The target, bacterial S23 ribosomal protein: MYGSFEDLEVWKQCRVLRQMIFILVKKFPTSEKFTLTDQILRSSRSPCANIAEGHGRFHYQQNSNFCRIARGSLTETLNHLSDALDCEYIANEEFLIHKDHILHCIKILNGYILYLKKKKDSDD

The starting design, an 88-residue minibinder: MLLEILKEIYNKSKSGEDMNELFEKFKPELIKAAKEDIEKYKDKDKKLANILKYILDLAEDPKIRFTPPYAKPMGKMLEAAIKRLESQ

The predicted pose of the binder on its target:
Amino acid sequence: MYGSFEDLEVWKQCRVLRQMIFILVKKFPTSEKFTLTDQILRSSRSPCANIAEGHGRFHYQQNSNFCRIARGSLTETLNHLSDALDCEYIANEEFLIHKDHILHCIKILNGYILYLKKKKDSDD
Amino acid sequence: MLLEILKEIYNKSKSGEDMNELFEKFKPELIKAAKEDIEKYKDKDKKLANILKYILDLAEDPKIRFTPPYAKPMGKMLEAAIKRLESQ
Repeated sequence: MYGSFEDLEVWKQCRVLRQMIFILVKKFPTSEKFTLTDQILRSSRSPCANIAEGHGRFHYQQNSNFCRIARGSLTETLNHLSDALDCEYIANEEFLIHKDHILHCIKILNGYILYLKKKKDSDD
Repeated sequence: MLLEILKEIYNKSKSGEDMNELFEKFKPELIKAAKEDIEKYKDKDKKLANILKYILDLAEDPKIRFTPPYAKPMGKMLEAAIKRLESQ
């Protein structure tokens, strides 16, 4: 039986980031509702979505392509966090804790991409 | 008051107790103490007030559940709050 994307460690870690950002943005000013808040919510939700979609593919290369999109969204989320820090919406400790988790997600995602590449090479 | 609550949650969660149960156990006192300290520090230490606001928003959201591996980043957030409160 094939496992769900919910069993993937990379998906679980990205889900944690999604939740951390959901809480973080509650203190952003309403003037950012359609700008920074919207942007960081979208970018922080994209990794889970892309990992799930890639997992549903039959082809290791297609799965890897979605994972690379997810990785880009992780770095985009970090950029939005730096904007929030510059605007003083968050404390430095909040920034560093979220940054550290993003970097952890990227590390796990890089390992998953490498695994998919090895699986593609061995199955070809 | 807030410091003691946060230390108890932090220390017991590190020793293996369920962070969900710990937050529920202290929830009324945590929310009250956090609101008081946010007001106390908002003009004295804005960064502390920001960290406490995160903890308050988390405690007030009835739909948030600490599932693995979520507890580790929250542990770091509690630790940051504790360190800043101790420096006051």

The site lay mainly on target helices, where nonpolar Val16, Met20, Ile23, Leu24 and Ile97 were accompanied by basic Lys26 and Lys27 and acidic Glu88, Glu93 and Glu94. The binder met this surface with helices 3 and 4 and the loop between them. Its Tyr54 rested against the target's Ile23, Leu24 and His98 and hydrogen-bonded to the backbone of Met20. All structures and binding effects described here were predicted by computation, not measured in a laboratory. Each trial mutated the reference, meaning the best binder so far, and was compared with it.

Trial 1, Asn50Asp + Asp57Gly + Met77Ser, ranked far worse than the starting design. On helix 3, Asn50 had hydrogen-bonded through its backbone to target Lys27, and Asp57 had touched target Lys26. On helix 4, Met77 had covered target Glu94 and Ile97. The variant could not be placed reliably. Glycine tends to destabilize helices and serine offers little packing surface, but no single mutation could be blamed.

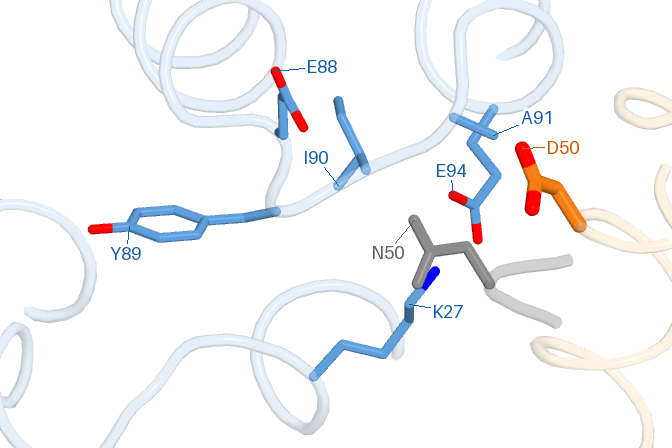
Asn50Asp, with the old side chain gray, the new one orange, and target residues including Lys27, Ala91 and Glu94 blue. These views use one predicted model apiece and draw its polar contacts as dashes; the text counts only contacts that most of the models share.

In trial 2, Tyr70Thr was expected to hurt greatly. No dependable binding arrangement emerged, although this helix 4 tyrosine had made no consistent contact with the target. The starting contacts did not explain the loss.

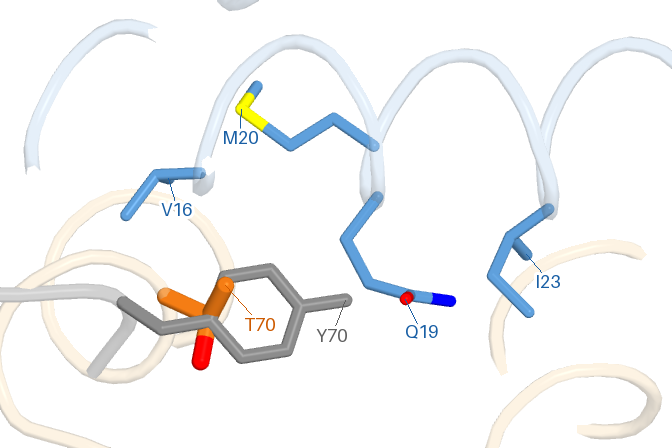
Tyr70Thr laid onto the earlier pose, beside target Val16, Gln19, Met20 and Ile23.

Trial 3, Leu58Val, made little difference and was not kept. Both side chains reached from helix 3 to target Ile23, suggesting that a smaller nonpolar group could serve this contact.

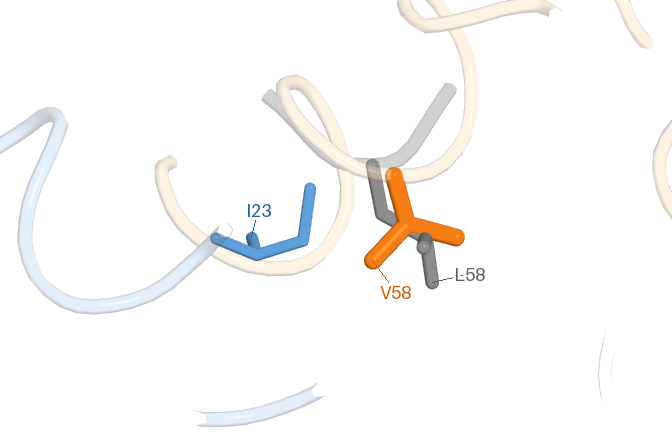
Leu58Val beside target Ile23.

Leu58Glu + Pro69His + Met77His, trial 4, ranked much worse. Leu58 had touched target Ile23, and Met77 target Glu94 and Ile97, while Pro69 had no regular partner. The variant's position on the target was uncertain. Putting charged or polar groups against the isoleucines may have been costly, though the effects were not separated.

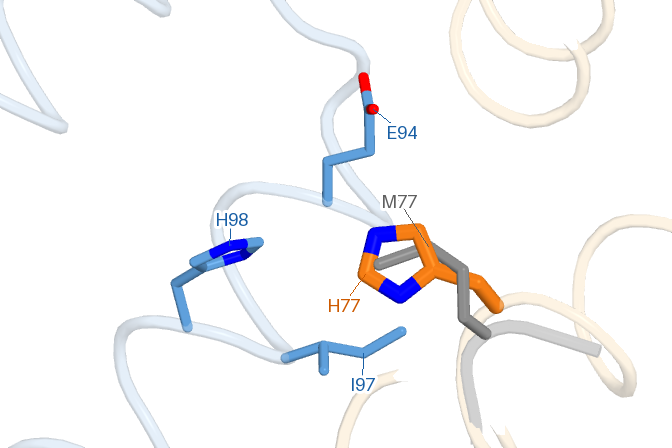
Met77His laid onto the earlier pose, with target Glu94, Ile97 and His98.

Trial 5 introduced Ile51Lys, which ranked far worse. Ile51, on helix 3, had lain against target Glu93 and Glu94. Lysine might seem a natural partner for them, yet no convincing complex was predicted. Glutamate also has a hydrocarbon stem, and the isoleucine may have supplied nonpolar packing that lysine could not replace.

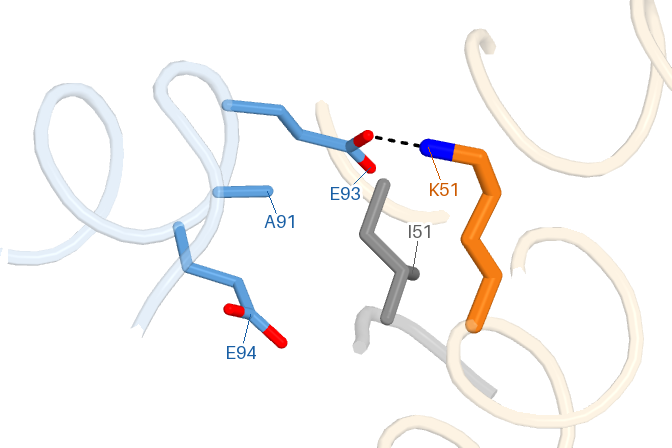
Ile51Lys near target Ala91, Glu93 and Glu94.

Lys46Glu, in trial 6, was expected to hurt badly. Lys46 had formed a salt bridge from helix 3 to target Glu88, and the variant had no well-defined placement. Reversing the charge probably turned attraction into repulsion.

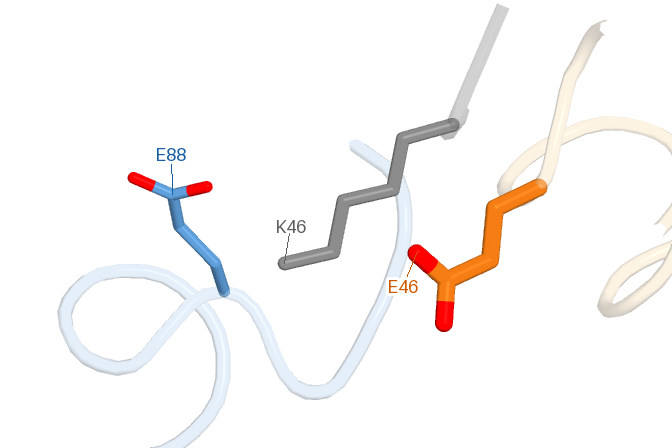
Lys46Glu with target Glu88.

Trial 7, Lys47Gln, ranked far better and became the reference. The lysine, on helix 3, had leaned on target Ala91. Glutamine kept that contact and added a hydrogen bond to the backbone of target Asn92. Elsewhere, binder Asn50 gained packing against target Ile90 and Ala91, and binder Asp61 against target Ile23, while binder Pro73 lost target His101. A neutral amide apparently fitted beside this target loop better than a long, charged side chain.

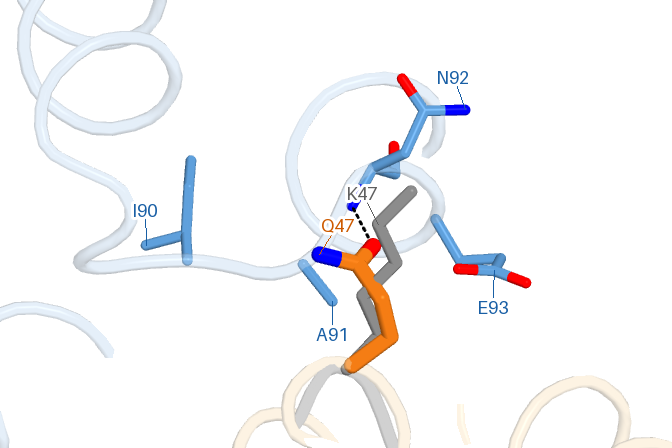
Lys47Gln beside target Ile90, Ala91, Asn92 and Glu93.

With Pro69Val in trial 8, the ranking hardly moved, and proline stayed. In the current reference, this helix 4 residue touched target Val16. Valine also reached target Lys12 and Gln13, showing that broader contact need not improve predicted binding.

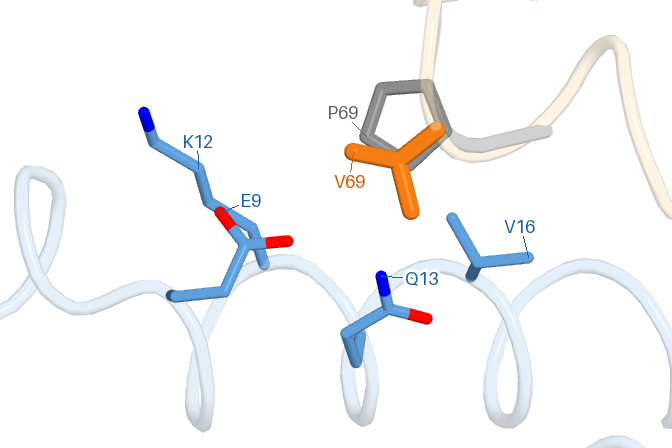
Pro69Val with target Glu9, Lys12, Gln13 and Val16.

Trial 9, Gln47Thr, ranked about level with the reference and was not adopted. Threonine still touched target Ala91 but lacked the bond to Asn92. Among other shifts, binder Asn50 gained a hydrogen bond to target Lys27 and lost contact with Ile90. The Asn92 bond therefore seemed dispensable, perhaps because other contacts compensated.

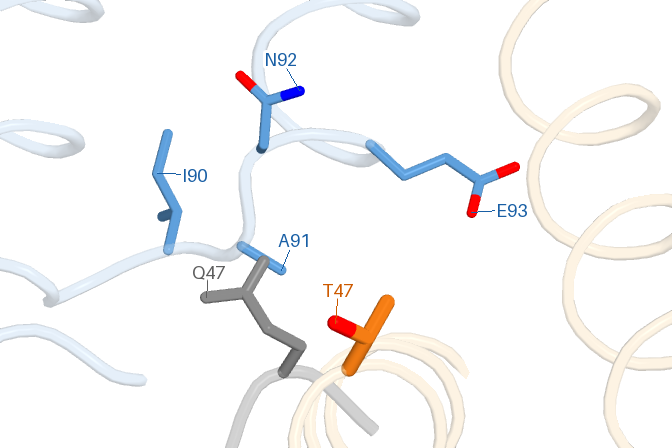
Gln47Thr beside target Ile90, Ala91, Asn92 and Glu93.

In trial 10, Gln47Leu ranked worse. Leucine likewise kept target Ala91 without bonding to Asn92, but binder Asn50 now lost both target Ile90 and Ala91. Taken together, lysine, glutamine, threonine and leucine suggested that position 47 preferred a polar but uncharged side chain, a sensible neighbor for exposed backbone groups.

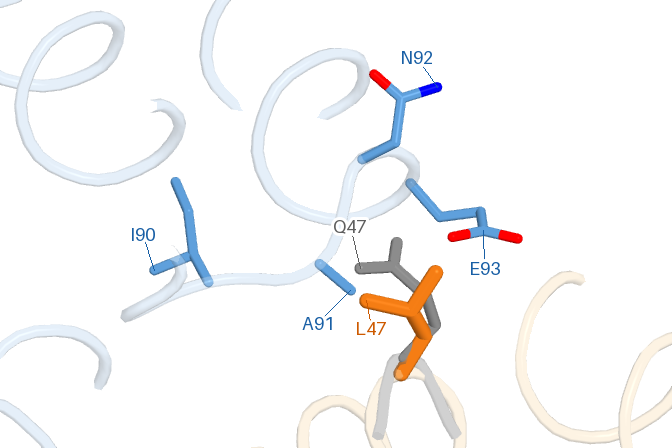
Gln47Leu beside target Ile90, Ala91, Asn92 and Glu93.

Arg65Lys, trial 11, was expected to help and joined Lys47Gln in the reference. Either residue, in the binder's loop, only grazed target Gln19. Nearby, binder Lys63 gained contact with target Phe22, while binder Pro69 lost target Val16. The loop may have settled differently, but the mutated residue's own contacts offered no explanation.

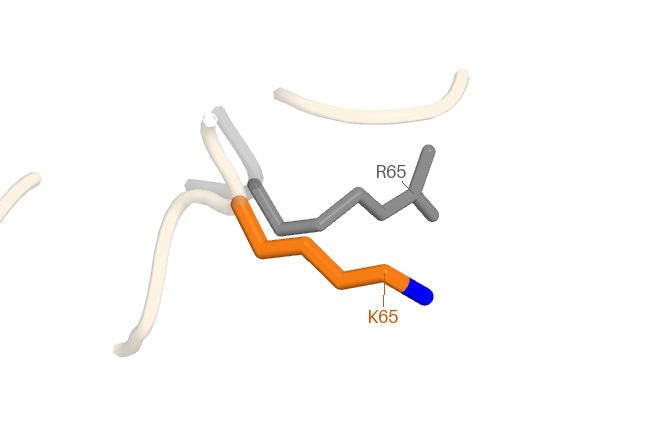
Arg65Lys, with no target residue close enough to be drawn.

Trial 12 combined Tyr70Asn + Lys76Ile + Met77Ile and ranked far worse. In the reference, Tyr70 now lay against target Val16, Gln19 and Met20. Lys76 touched target Ile97 and formed a salt bridge with Asp100, and Met77 met target Glu94 and Ile97. The variant sat differently: Ile76 met target Arg15 and Gln19, Ile77 met target Gln19 and Met20, and Asn70 only brushed the surface. Losing an aromatic ring and a charge while adding branched side chains may together have displaced helix 4.

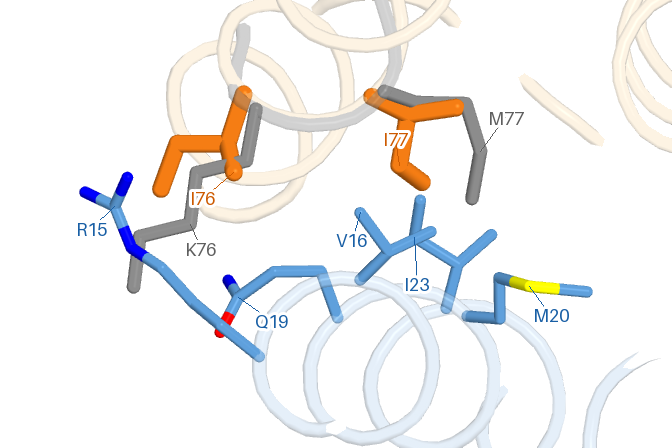
Met77Ile and Lys76Ile, with the old binder laid onto the new pose, near target Arg15, Gln19 and Met20.

For trial 13, Leu58Asp + Pro68Glu + Pro73Asn was expected to hurt severely. Leu58 had contacted target Ile23 and Pro73 target Met20, whereas Pro68, in the loop, had no lasting partner. No trustworthy pose resulted. Polar groups facing those nonpolar residues were a plausible cause, as was the flexibility introduced by removing prolines.

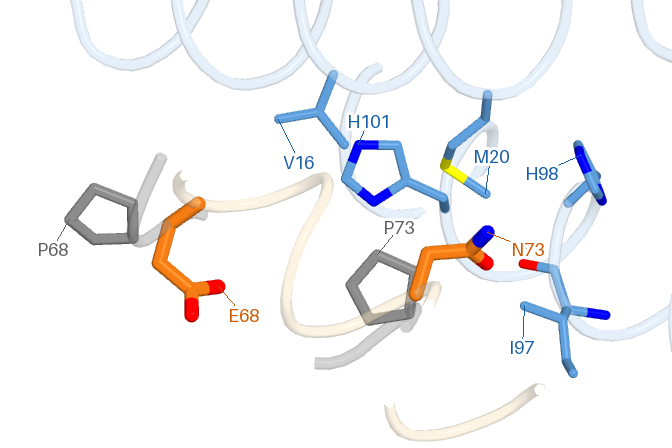
Pro73Asn and Pro68Glu laid onto the earlier pose, near target Val16, Met20, Ile97 and His101.

Trial 14, Lys53Gln, left the ranking essentially unchanged, so the reference stood. Both residues rested against target Lys27 from helix 3. Removing a positive charge beside another brought no evident benefit by itself.

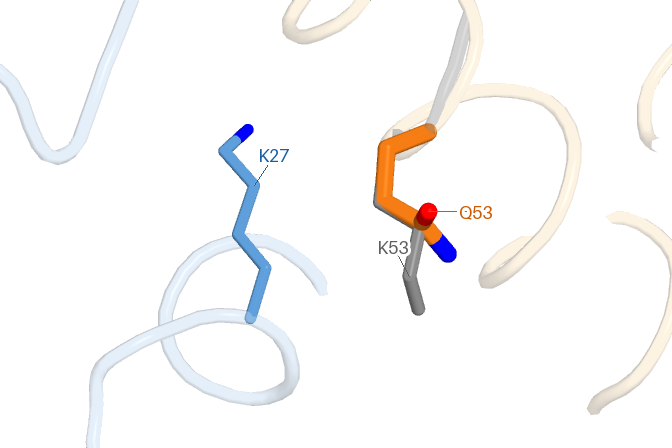
Lys53Gln beside target Lys27.

Asn50Ser + Lys53Gln + Leu58Ala ranked better in trial 15, and all three were carried forward. Ser50 retained the bond from its backbone to target Lys27. In place of asparagine's packing, it added hydrogen bonds to target Lys27, Glu94 and the backbone of Ala91. Gln53 still touched target Lys27, and Ala58 target Ile23. Among changes elsewhere, the backbone of binder Lys65 bonded to target Gln19, and binder Tyr70 lost target Met20. Since Lys53Gln alone had been neutral, the compact serine hydroxyl was a plausible source of the gain, but Ala58 or the combination could also have been responsible.

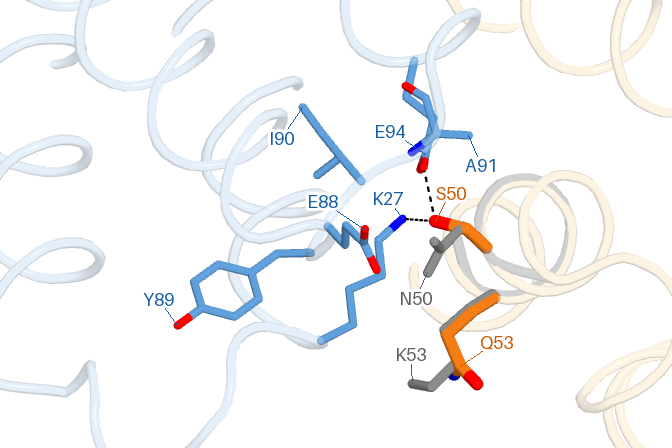
Asn50Ser and Lys53Gln near target Lys27, Ile90, Ala91 and Glu94.

Trial 16, Lys7Glu, was expected neither to help nor to hurt and was left out. Neither side chain consistently reached the target from helix 1, which probably explained why this charge reversal mattered so little.

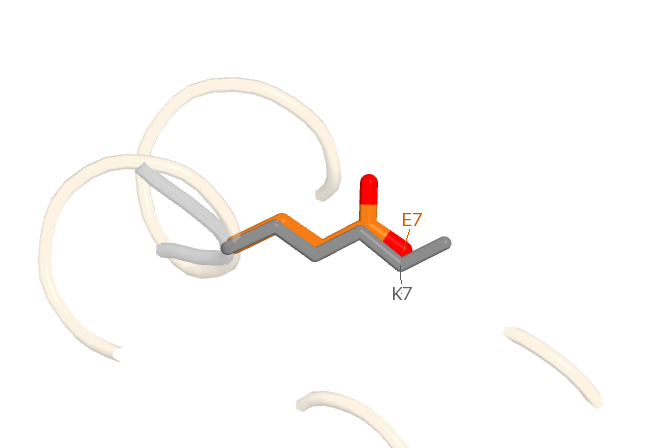
Lys7Glu, with no target residue near enough to be shown.

The best design carried Lys47Gln + Asn50Ser + Lys53Gln + Leu58Ala + Arg65Lys. It ranked far better than the start, and its interface was predicted with confidence.

Its sequence: MLLEILKEIYNKSKSGEDMNELFEKFKPELIKAAKEDIEKYKDKDKQLASILQYILDAAEDPKIKFTPPYAKPMGKMLEAAIKRLESQ

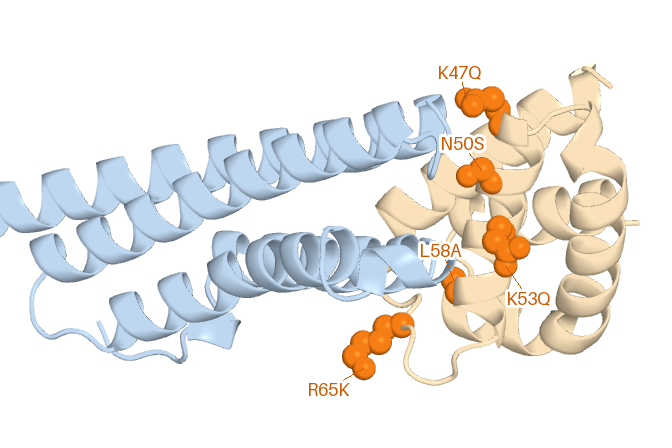
The whole final complex, with the target pale blue, the binder pale orange and the side chains that differ from the start as orange spheres.

The predictions favored neutral polar side chains beside the target's Ala91 and Asn92: glutamine or threonine at binder position 47 and, as part of a combination, serine at 50. They also favored keeping Lys46 opposite target Glu88, nonpolar Ile51, and aromatic Tyr70, which ended against target Arg15, Val16 and Gln19. Lysine was preferred to arginine at 65, and position 58 accepted nonpolar residues of several sizes against target Ile23. The binder's Tyr54, Ile64, Pro73 and Met77 supplied further packing, while its Asp61 and Arg84 formed salt bridges with target Lys26 and Glu93, although none of these was tested alone. The predictions argued against an acid at 46, lysine or leucine at 47, lysine at 51 and threonine at 70. More tentatively, because the evidence came from combined mutations, they also disfavored acids at 58 and replacing Met77.